Interviewer: What surface does the binder cover?

Designer: A patch of loops and short strands, where acidic side chains flank hydrophobic ones. The target is a plasmid pRiA4b Orf3-like domain-containing protein from Cysteiniphilum, possibly just one domain of it.

Interviewer: The target's sequence is: MSEIWNIKIQVLDSYKKCEVKSTMTLEELCPFILKIFKFDNDHLHEFYMGKRTSRPYGDNVIKFKSHQESEITLDHLFPNDEQLNLFLHFDFGDSWIFRVMKYKKDATYNSRAKYPRVVSSVGENPMQYPEYEDDVY

The starting binder, a helical miniprotein of 83 residues, is: RRRRRKFKIKALEELERLFTREEVKELIKNYSSEEVADALISKLKKKYKLTKRDIRYFRAAIMFIIEKNDLEALRKLIRRLKQ

Predicted structure:
């Protein structure tokens, strides 16, 4: 039976504490992140590992290919000796960066709960497509 | 904004077709991903009116597909948008 982990998912100043199975795959994680922040899944994405300040195009990041995402689980990536974070780079034009980190303490399994789930939220979700956008006329 | 979704699907389908052409495969072999992306953007501009945001998005997406050699990622996106 999979352990239930507490994770933090952050974009800009907004973050959510979530409870997820330790065996959640990257393929499952992307749509979950987008759903809880109310983003449409309408662009390409890439996962990478790096330090807290790492950029998706910078040196010293570990990138995952899209075909690997169904096989890579959170418990393959955490814990790690380098204390690296997992990042989702979504939309290569607007470059939304979601940072994922595992909390030290595991969650208590709740047989009445459905996982993955949001436990708490801080800050407003950013708007994927703001009203002031392009005036293409 | 539904008109924007239909436009995006059509533009992505055109891009997928361009990636299958032998002349584009040869361009990828001989030029940088940036140069090929700019050439493909020029072809898209002949069919579609592209905003600055559209150009930024499509240019980055094209470069990603070339650098990762991952046309299937584009095909999955198209299928997802059509659902």
């Amino acid at each position: 039976m999979s352990e239930i982990w507490n994770i933090k998912i952050q974009v800009l100043d907004s973050y959510k504490k979530c409870e997820v199975k330790s065996t959640m795959t990257l393929e499952e994680l992307c749509p979950f992140i987008l759903k809880i922040f109310k983003f449409d899944n309408d662009h390409l994405h890439e996962f990478y590992m790096g330090k807290r300040t790492s950029r998706p195009y910078g040196d010293n990041v570990i990138k995952f290919k899209s075909h690997q995402e169904s096989e890579i689980t959170l418990d393959h990536l955490f814990p790690n000796d380098e204390q690296l974070n997992l990042f989702l780079h979504f939309d290569f034009g607007d470059s939304w960066i979601f940072r994922v980190m595992k909390y030290k303490k595991d969650a208590t399994y709740n047989s009445r709960a459905k996982y993955p789930r949001v436990v708490s939220s801080v800050g407003e979700n950013p708007m994927q497509y703001p009203e002031y956008e392009d005036d293409v006329y | 904004r539904r008109r924007r979704r239909k436009f995006k699907i059509k533009a992505l389908e055109e891009l997928e077709r361009l990636f299958t052409r032998e002349e584009v495969k040869e361009l990828i072999k001989n030029y940088s991903s940036e140069e090929v992306a700019d050439a493909l953007i020029s072809k898209l501009k002949k069919k579609y009116k592209l905003t600055k945001r559209d150009i930024r998005y499509f240019r980055a997406a094209i470069m990603f597909i070339i650098e990762k050699n991952d046309l299937e990622a584009l095909r999955k996106l198209i299928r997802r948008l059509k659902q």

Designer: All structures and effects on binding here are computed, not measured.

Interviewer: What does K68Q do?

Designer: The binder's Lys68, on helix 4, forms a salt bridge with the target's Glu46 but lies near its Lys63. The mutation is predicted to improve binding and is kept. Glutamine hydrogen-bonds to that glutamate, probably preserving a polar link without the repulsion between lysines.

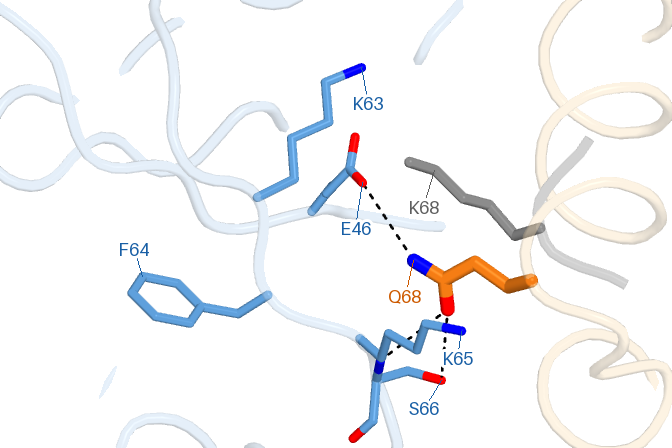
K68Q near the target's Glu46 and Lys63, with the old side chain gray, the new one orange and target residues blue. In every panel, a dashed line is a polar contact in that particular model; a bond that most other predictions lack is treated as absent in the text.

Interviewer: What about A60D, L74K and R80K together?

Designer: The binder's Ala60 rests on the target's Phe92, while in helix 5, Leu74 grazes the target's Leu44 and Arg80 hydrogen-bonds to its Asn41. This design is predicted to impair binding severely, and no reliable pose emerges. Charges beside hydrophobic residues may be costly, but the mutations cannot be separated.

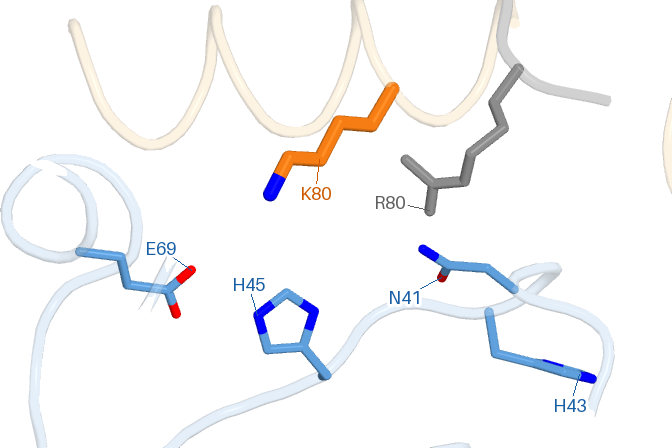
R80K, overlaid on the earlier pose, near the target's Asn41 and His43.

Interviewer: And L77V?

Designer: Leu77, on binder helix 5, lies against the target's Asp42, His43 and Leu44. Valine is predicted to impair binding. It loses contact with that aspartate, so it is probably too short to cover the loop.

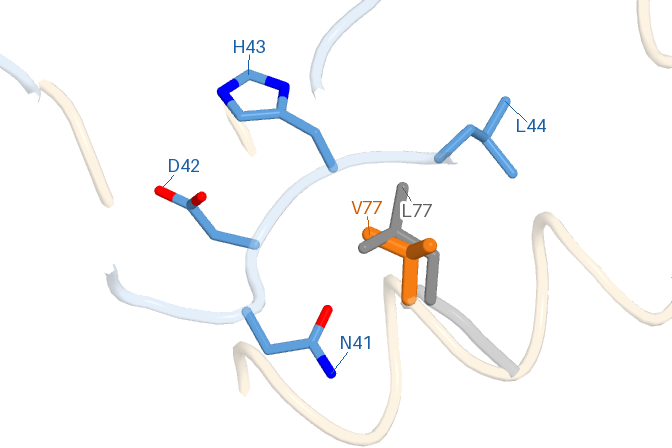
L77V beside the target's Asp42, His43 and Leu44.

Interviewer: How does R80L fare alone?

Designer: The binder's Arg80 hydrogen-bonds to both backbone and side chain of the target's Asn41. The swap is predicted to impair binding. Leucine still touches the asparagine, but its side chain cannot donate hydrogen bonds, which this site appears to need.

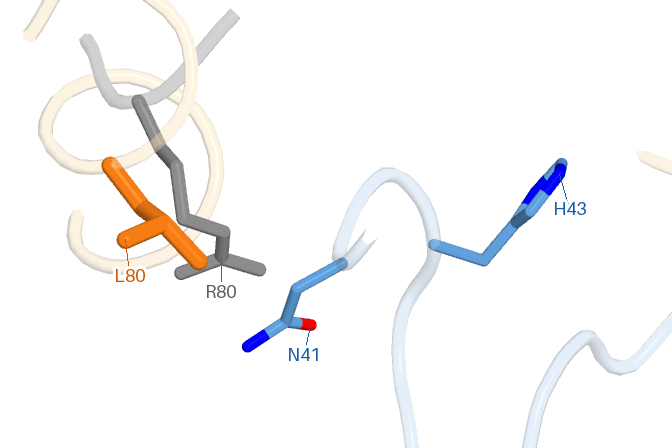
R80L near the target's Asn41 and His43.

Interviewer: What happens with K8M, E16V and R53K?

Designer: In binder helix 1, Lys8 bonds to the target's Asp42 and His43, while Glu16 has no steady partner. Arg53, on helix 4, forms salt bridges with the target's Asp91 and Asp94. Together they are predicted to impair binding. Methionine makes no lasting contact and lysine reaches only Asp94, suggesting that lost charge pairing matters.

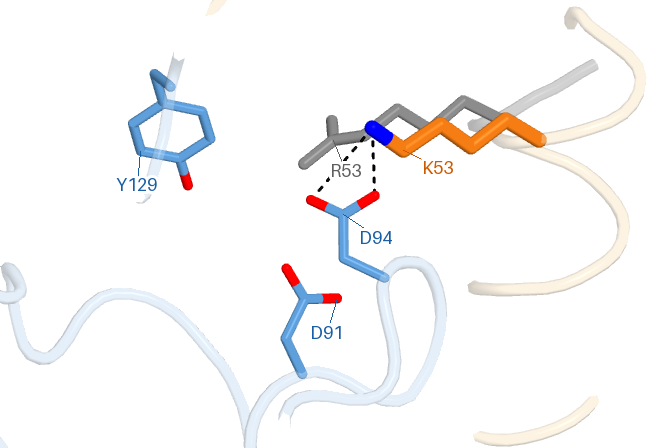
R53K near the target's Asp91 and Asp94.

Interviewer: And R1S?

Designer: The binder's Arg1, at the chain's tip, has no steady target contact. Predicted binding is essentially unchanged. Serine finds no partner either, and is not adopted.

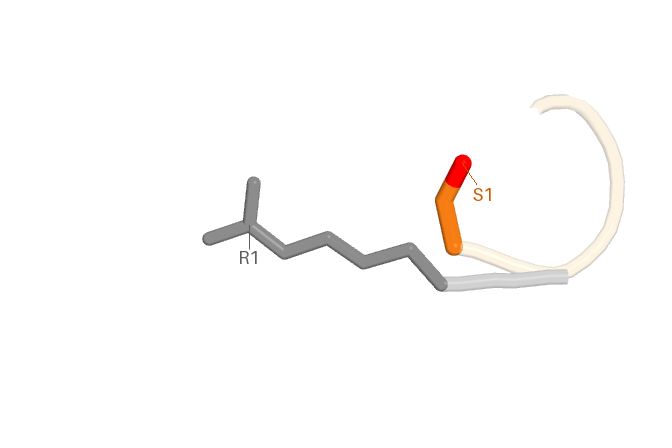
R1S, with the old binder overlaid on the new pose and no target residue close enough to draw.

Interviewer: What about A61L with A73I?

Designer: Both binder alanines brush the target's Leu44; Ala61 also skims its Phe92, and Ala73 its Ser66. The pair is predicted to impair binding greatly. Leu61 packs against the target's Leu44 and Ile73 gains little, while the binder's Asp70 loses its hydrogen bond to the target's Ser66. One or both shapes may fit poorly.

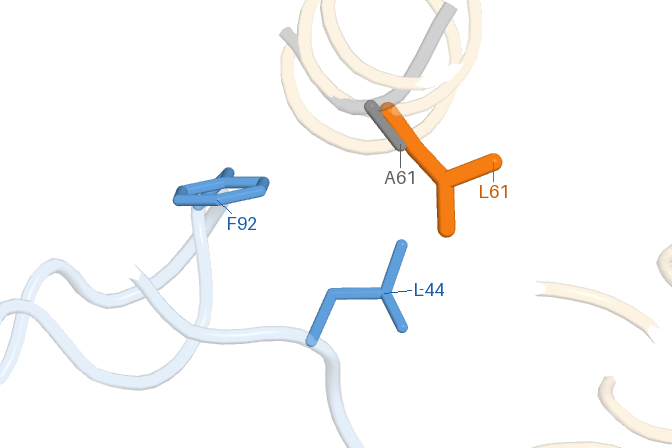
A61L beside the target's Leu44 and Phe92.

Interviewer: Take K8R, K49P and R56K.

Designer: The binder's Lys8 holds the target's Asp42 and His43, Lys49 sits in a loop without a steady partner, and Arg56 engages the target's Gly93 and Asp94. The combination is predicted to improve binding and becomes the best design so far. Arg8 keeps only the histidine bond in this model, and Lys56 loses its salt bridge. However, the binder's Thr51 and Lys52 now meet the target's Tyr137 and Val136, respectively. Proline may shape the loop for this, though no mutation is isolated.

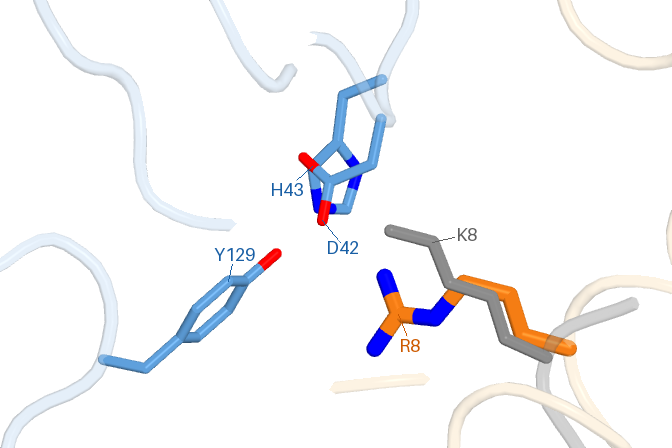
K8R near the target's Asp42, His43 and Tyr129.

Interviewer: What do K52V and A73L do?

Designer: The binder's Lys52 packs against the target's Val136, with a hydrogen bond between their backbones; Ala73 grazes the target's Leu44 and Ser66. These mutations are predicted to improve binding, and both stay. Val52 preserves the contacts, since a backbone bond needs no lysine, and Leu73 settles against the serine. Added packing may help, though the credit is shared.

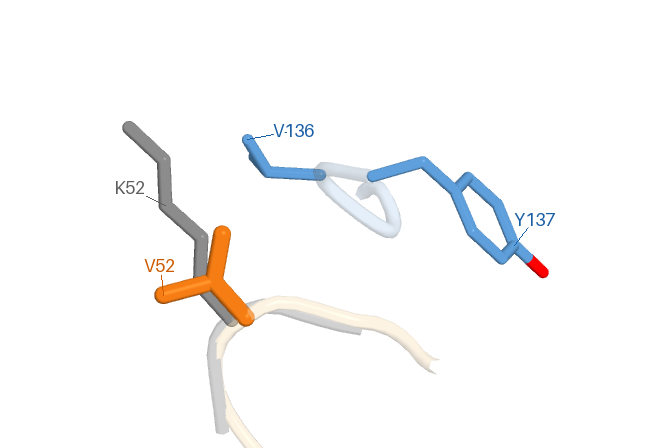
K52V beside the target's Val136 and Tyr137.

Interviewer: And R8K, Q68V and R80T?

Designer: Here the binder's Arg8 bonds to the target's Asp42 and His43, Gln68 to its Ser66 backbone, and Arg80 to its Asn41 and His43. The set is predicted to impair binding sharply. The pose shifts, and while Lys8 keeps both partners, Val68 and Thr80 make no hydrogen bonds to the target. Those losses are the likelier cause.

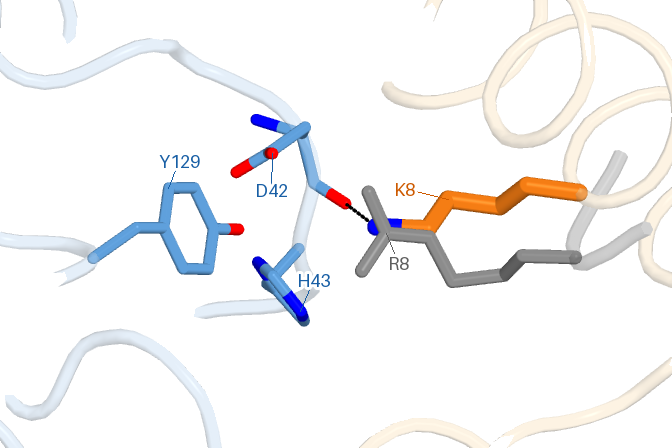
R8K near the target's Asp42 and His43.

Interviewer: What about R1S with A11V and L15I?

Designer: The binder's Arg1 now skims the target's Tyr129; Ala11 and Leu15, in helix 1, have no steady target contact. This design is predicted to improve binding and is carried forward. The new side chains add no contacts, so the cause is unclear. Elsewhere, hydrogen bonds appear from the binder's Tyr57, Glu67 and Gln68 to the target's His43, Lys65 and Ser66, respectively, perhaps through subtle repacking.

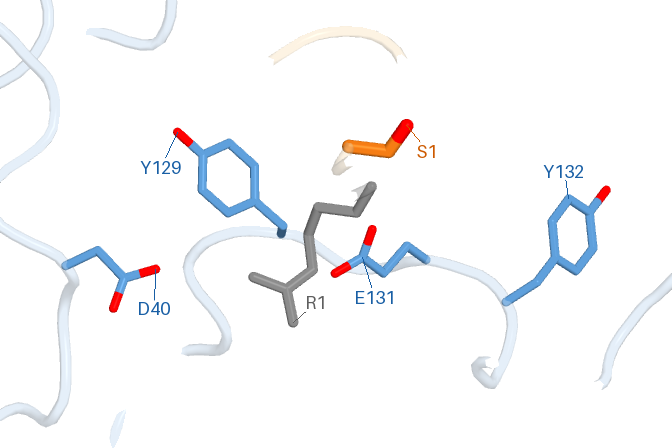
R1S near the target's Tyr129 and Glu131.

Interviewer: And K10R, A37G and R53K?

Designer: Of these binder residues, only Arg53 steadily touches the target, pairing with its Asp94. The mutations are predicted to impair binding. Lys53 loses that salt bridge, perhaps for lack of reach, and glycine could also loosen helix 3.

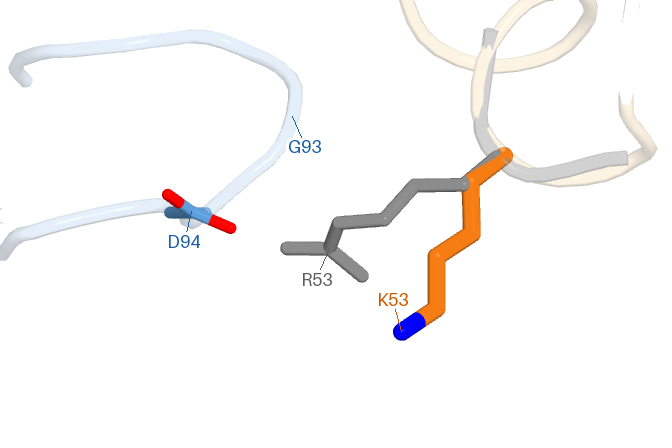
R53K near the target's Gly93 and Asp94.

Interviewer: How do R8Q, Y57N and L81Y fare?

Designer: The binder's Arg8 and Leu81 both contact the target's Asp42, and Tyr57 covers its His43 and Gly93. They are predicted to impair binding heavily. Gln8 loses the salt bridge, and Asn57 keeps a hydrogen bond to the histidine but none of the ring's packing. Tyr81 adds a bond to the aspartate's backbone, apparently too little to compensate.

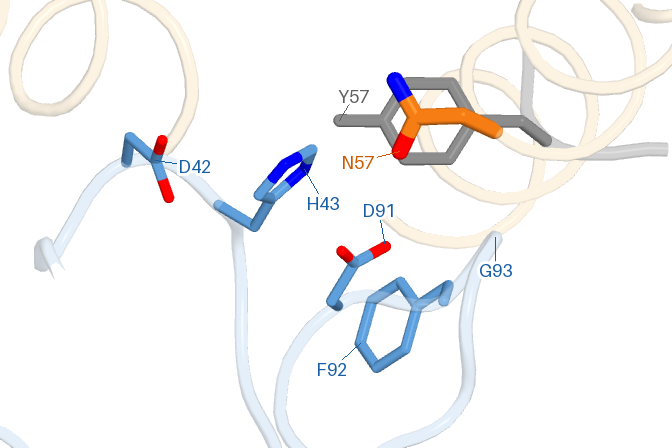
Y57N beside the target's His43 and Gly93.

Interviewer: What about A60L and L77D?

Designer: The binder's Ala60 sits on the target's Phe92, and Leu77 spans its Asp42 through Leu44. This pair is predicted to impair binding badly. Leu60 additionally reaches the target's own Tyr57, but Asp77 loses contact with its Asp42. An acid placed near another acid and a leucine is a plausible cause, though crowding at position 60 remains possible.

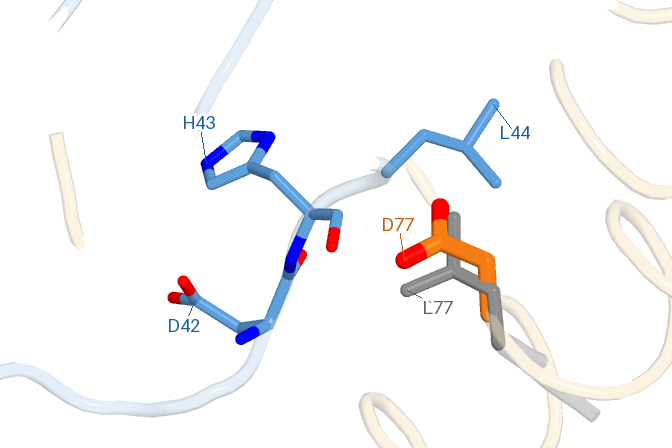
L77D beside the target's Asp42, His43 and Leu44.

Interviewer: And S1K, R5H and I65F?

Designer: The binder's Ser1 skims the target's Tyr129, Arg5 has no steady partner, and Ile65 grazes the target's Leu44. The design is predicted to impair binding drastically. No dependable pose remains, so crowding by the phenylalanine is only a guess.

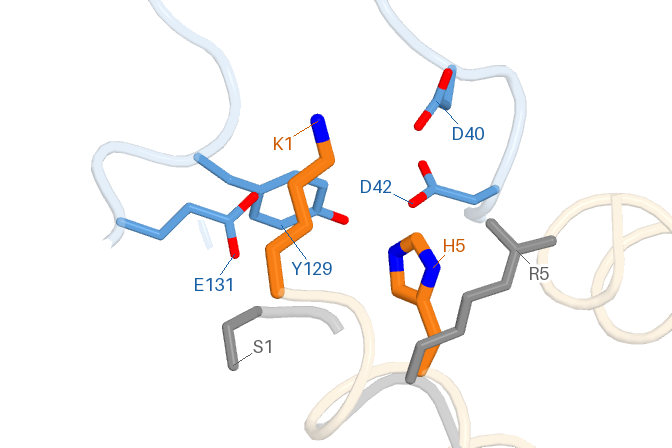
S1K and R5H, overlaid on the earlier pose, near the target's Asp40, Asp42 and Tyr129.

Interviewer: What happens with E16V and A61V?

Designer: The binder's Glu16 has no steady target contact, and Ala61 only brushes the target's Leu44. The pair is predicted to improve binding, giving a new best design so far. Val16 remains without a partner, while Val61 packs against that leucine. Valine may fill the gap without the bulk of the earlier Leu61, though neither is tested alone.

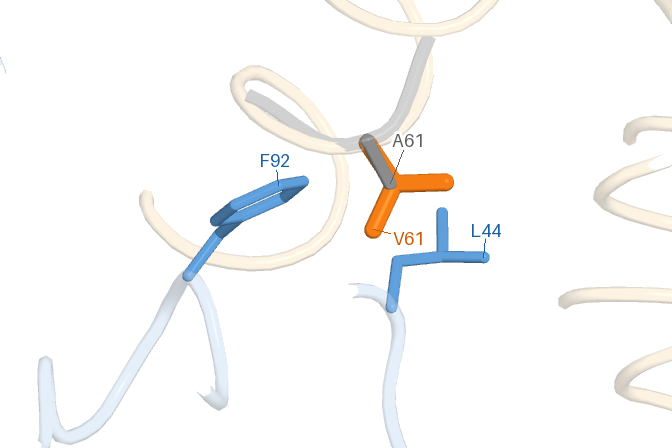
A61V beside the target's Leu44 and Phe92.

Interviewer: And F64E, Q68N and L81D?

Designer: The binder's Phe64 lies across the target's Leu44, Glu46 and Phe92; Gln68 meets its Lys65 and Ser66, and Leu81 its Asp42. These mutations are predicted to impair binding severely, leaving no trustworthy pose. Trading hydrophobic packing for acids beside target acids is the likely problem.

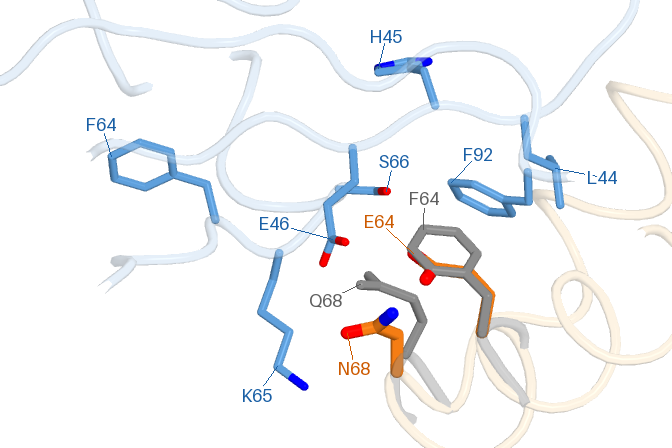
F64E and Q68N, overlaid on the earlier pose, near the target's Leu44, Glu46, Ser66 and Phe92.

Interviewer: What does Q68E do?

Designer: The binder's Gln68 rests on the target's Lys65 and bonds to its Ser66 backbone. Binding is predicted to stay about the same, so glutamine remains. Glutamate adds a hydrogen bond to the serine's side chain but approaches the target's Glu46, and the effects may cancel.

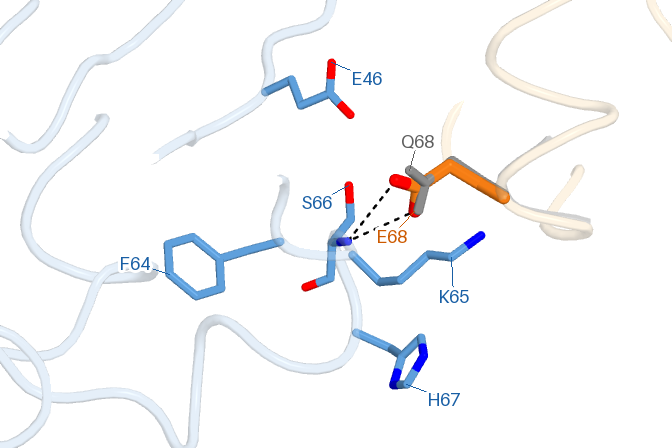
Q68E among the target's Glu46, Lys65 and Ser66.

Interviewer: And L81M?

Designer: The binder's Leu81 packs against the target's Asp42. The mutation makes no real difference to predicted binding and is not kept. Methionine, similarly sized and nonpolar, makes the same contact.

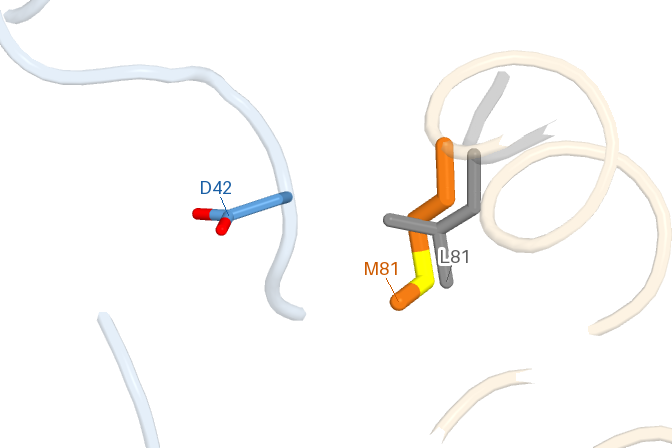
L81M beside the target's Asp42.

Interviewer: Which design is best overall?

Designer: The one completed by E16V and A61V. It also carries R1S, K8R, A11V, L15I, K49P, K52V, R56K, K68Q and A73L. Its interface is confidently modelled, and it is predicted to bind far better than the start.

Its sequence is: SRRRRKFRIKVLEEIVRLFTREEVKELIKNYSSEEVADALISKLKKKYPLTVRDIKYFRAVIMFIIEQNDLELLRKLIRRLKQ

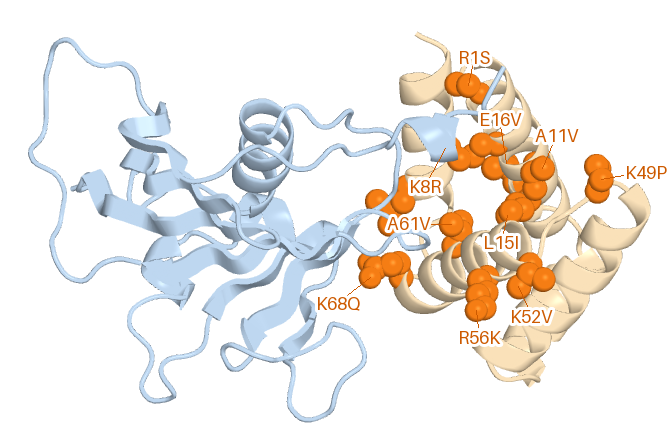
The final complex, with the target pale blue, the binder pale orange and side chains that differ from the start as orange spheres.

Interviewer: What does this target want from a binder?

Designer: The predictions favor hydrophobic cover for the target's Leu44 and Phe92, with polar contacts around it. On the binder, that means aromatic Phe64, compact Val61 and full-length Leu77, with Tyr57 against the target's His43 and leucine or methionine at 81. They favor the binder's Arg80 for hydrogen bonds to the target's Asn41, a positive residue at 8 for its Asp42, and Arg53 for its Asp94. Near the target's Ser66, they favor the binder's Leu73 and glutamine or glutamate at 68.

They argue against lysine at binder position 68, shortening 77 and removing the hydrogen bonds at 80. Acids at 60, 64, 77 or 81, and bulky replacements at 61 or 65, also look risky, though that evidence comes only from combined mutations.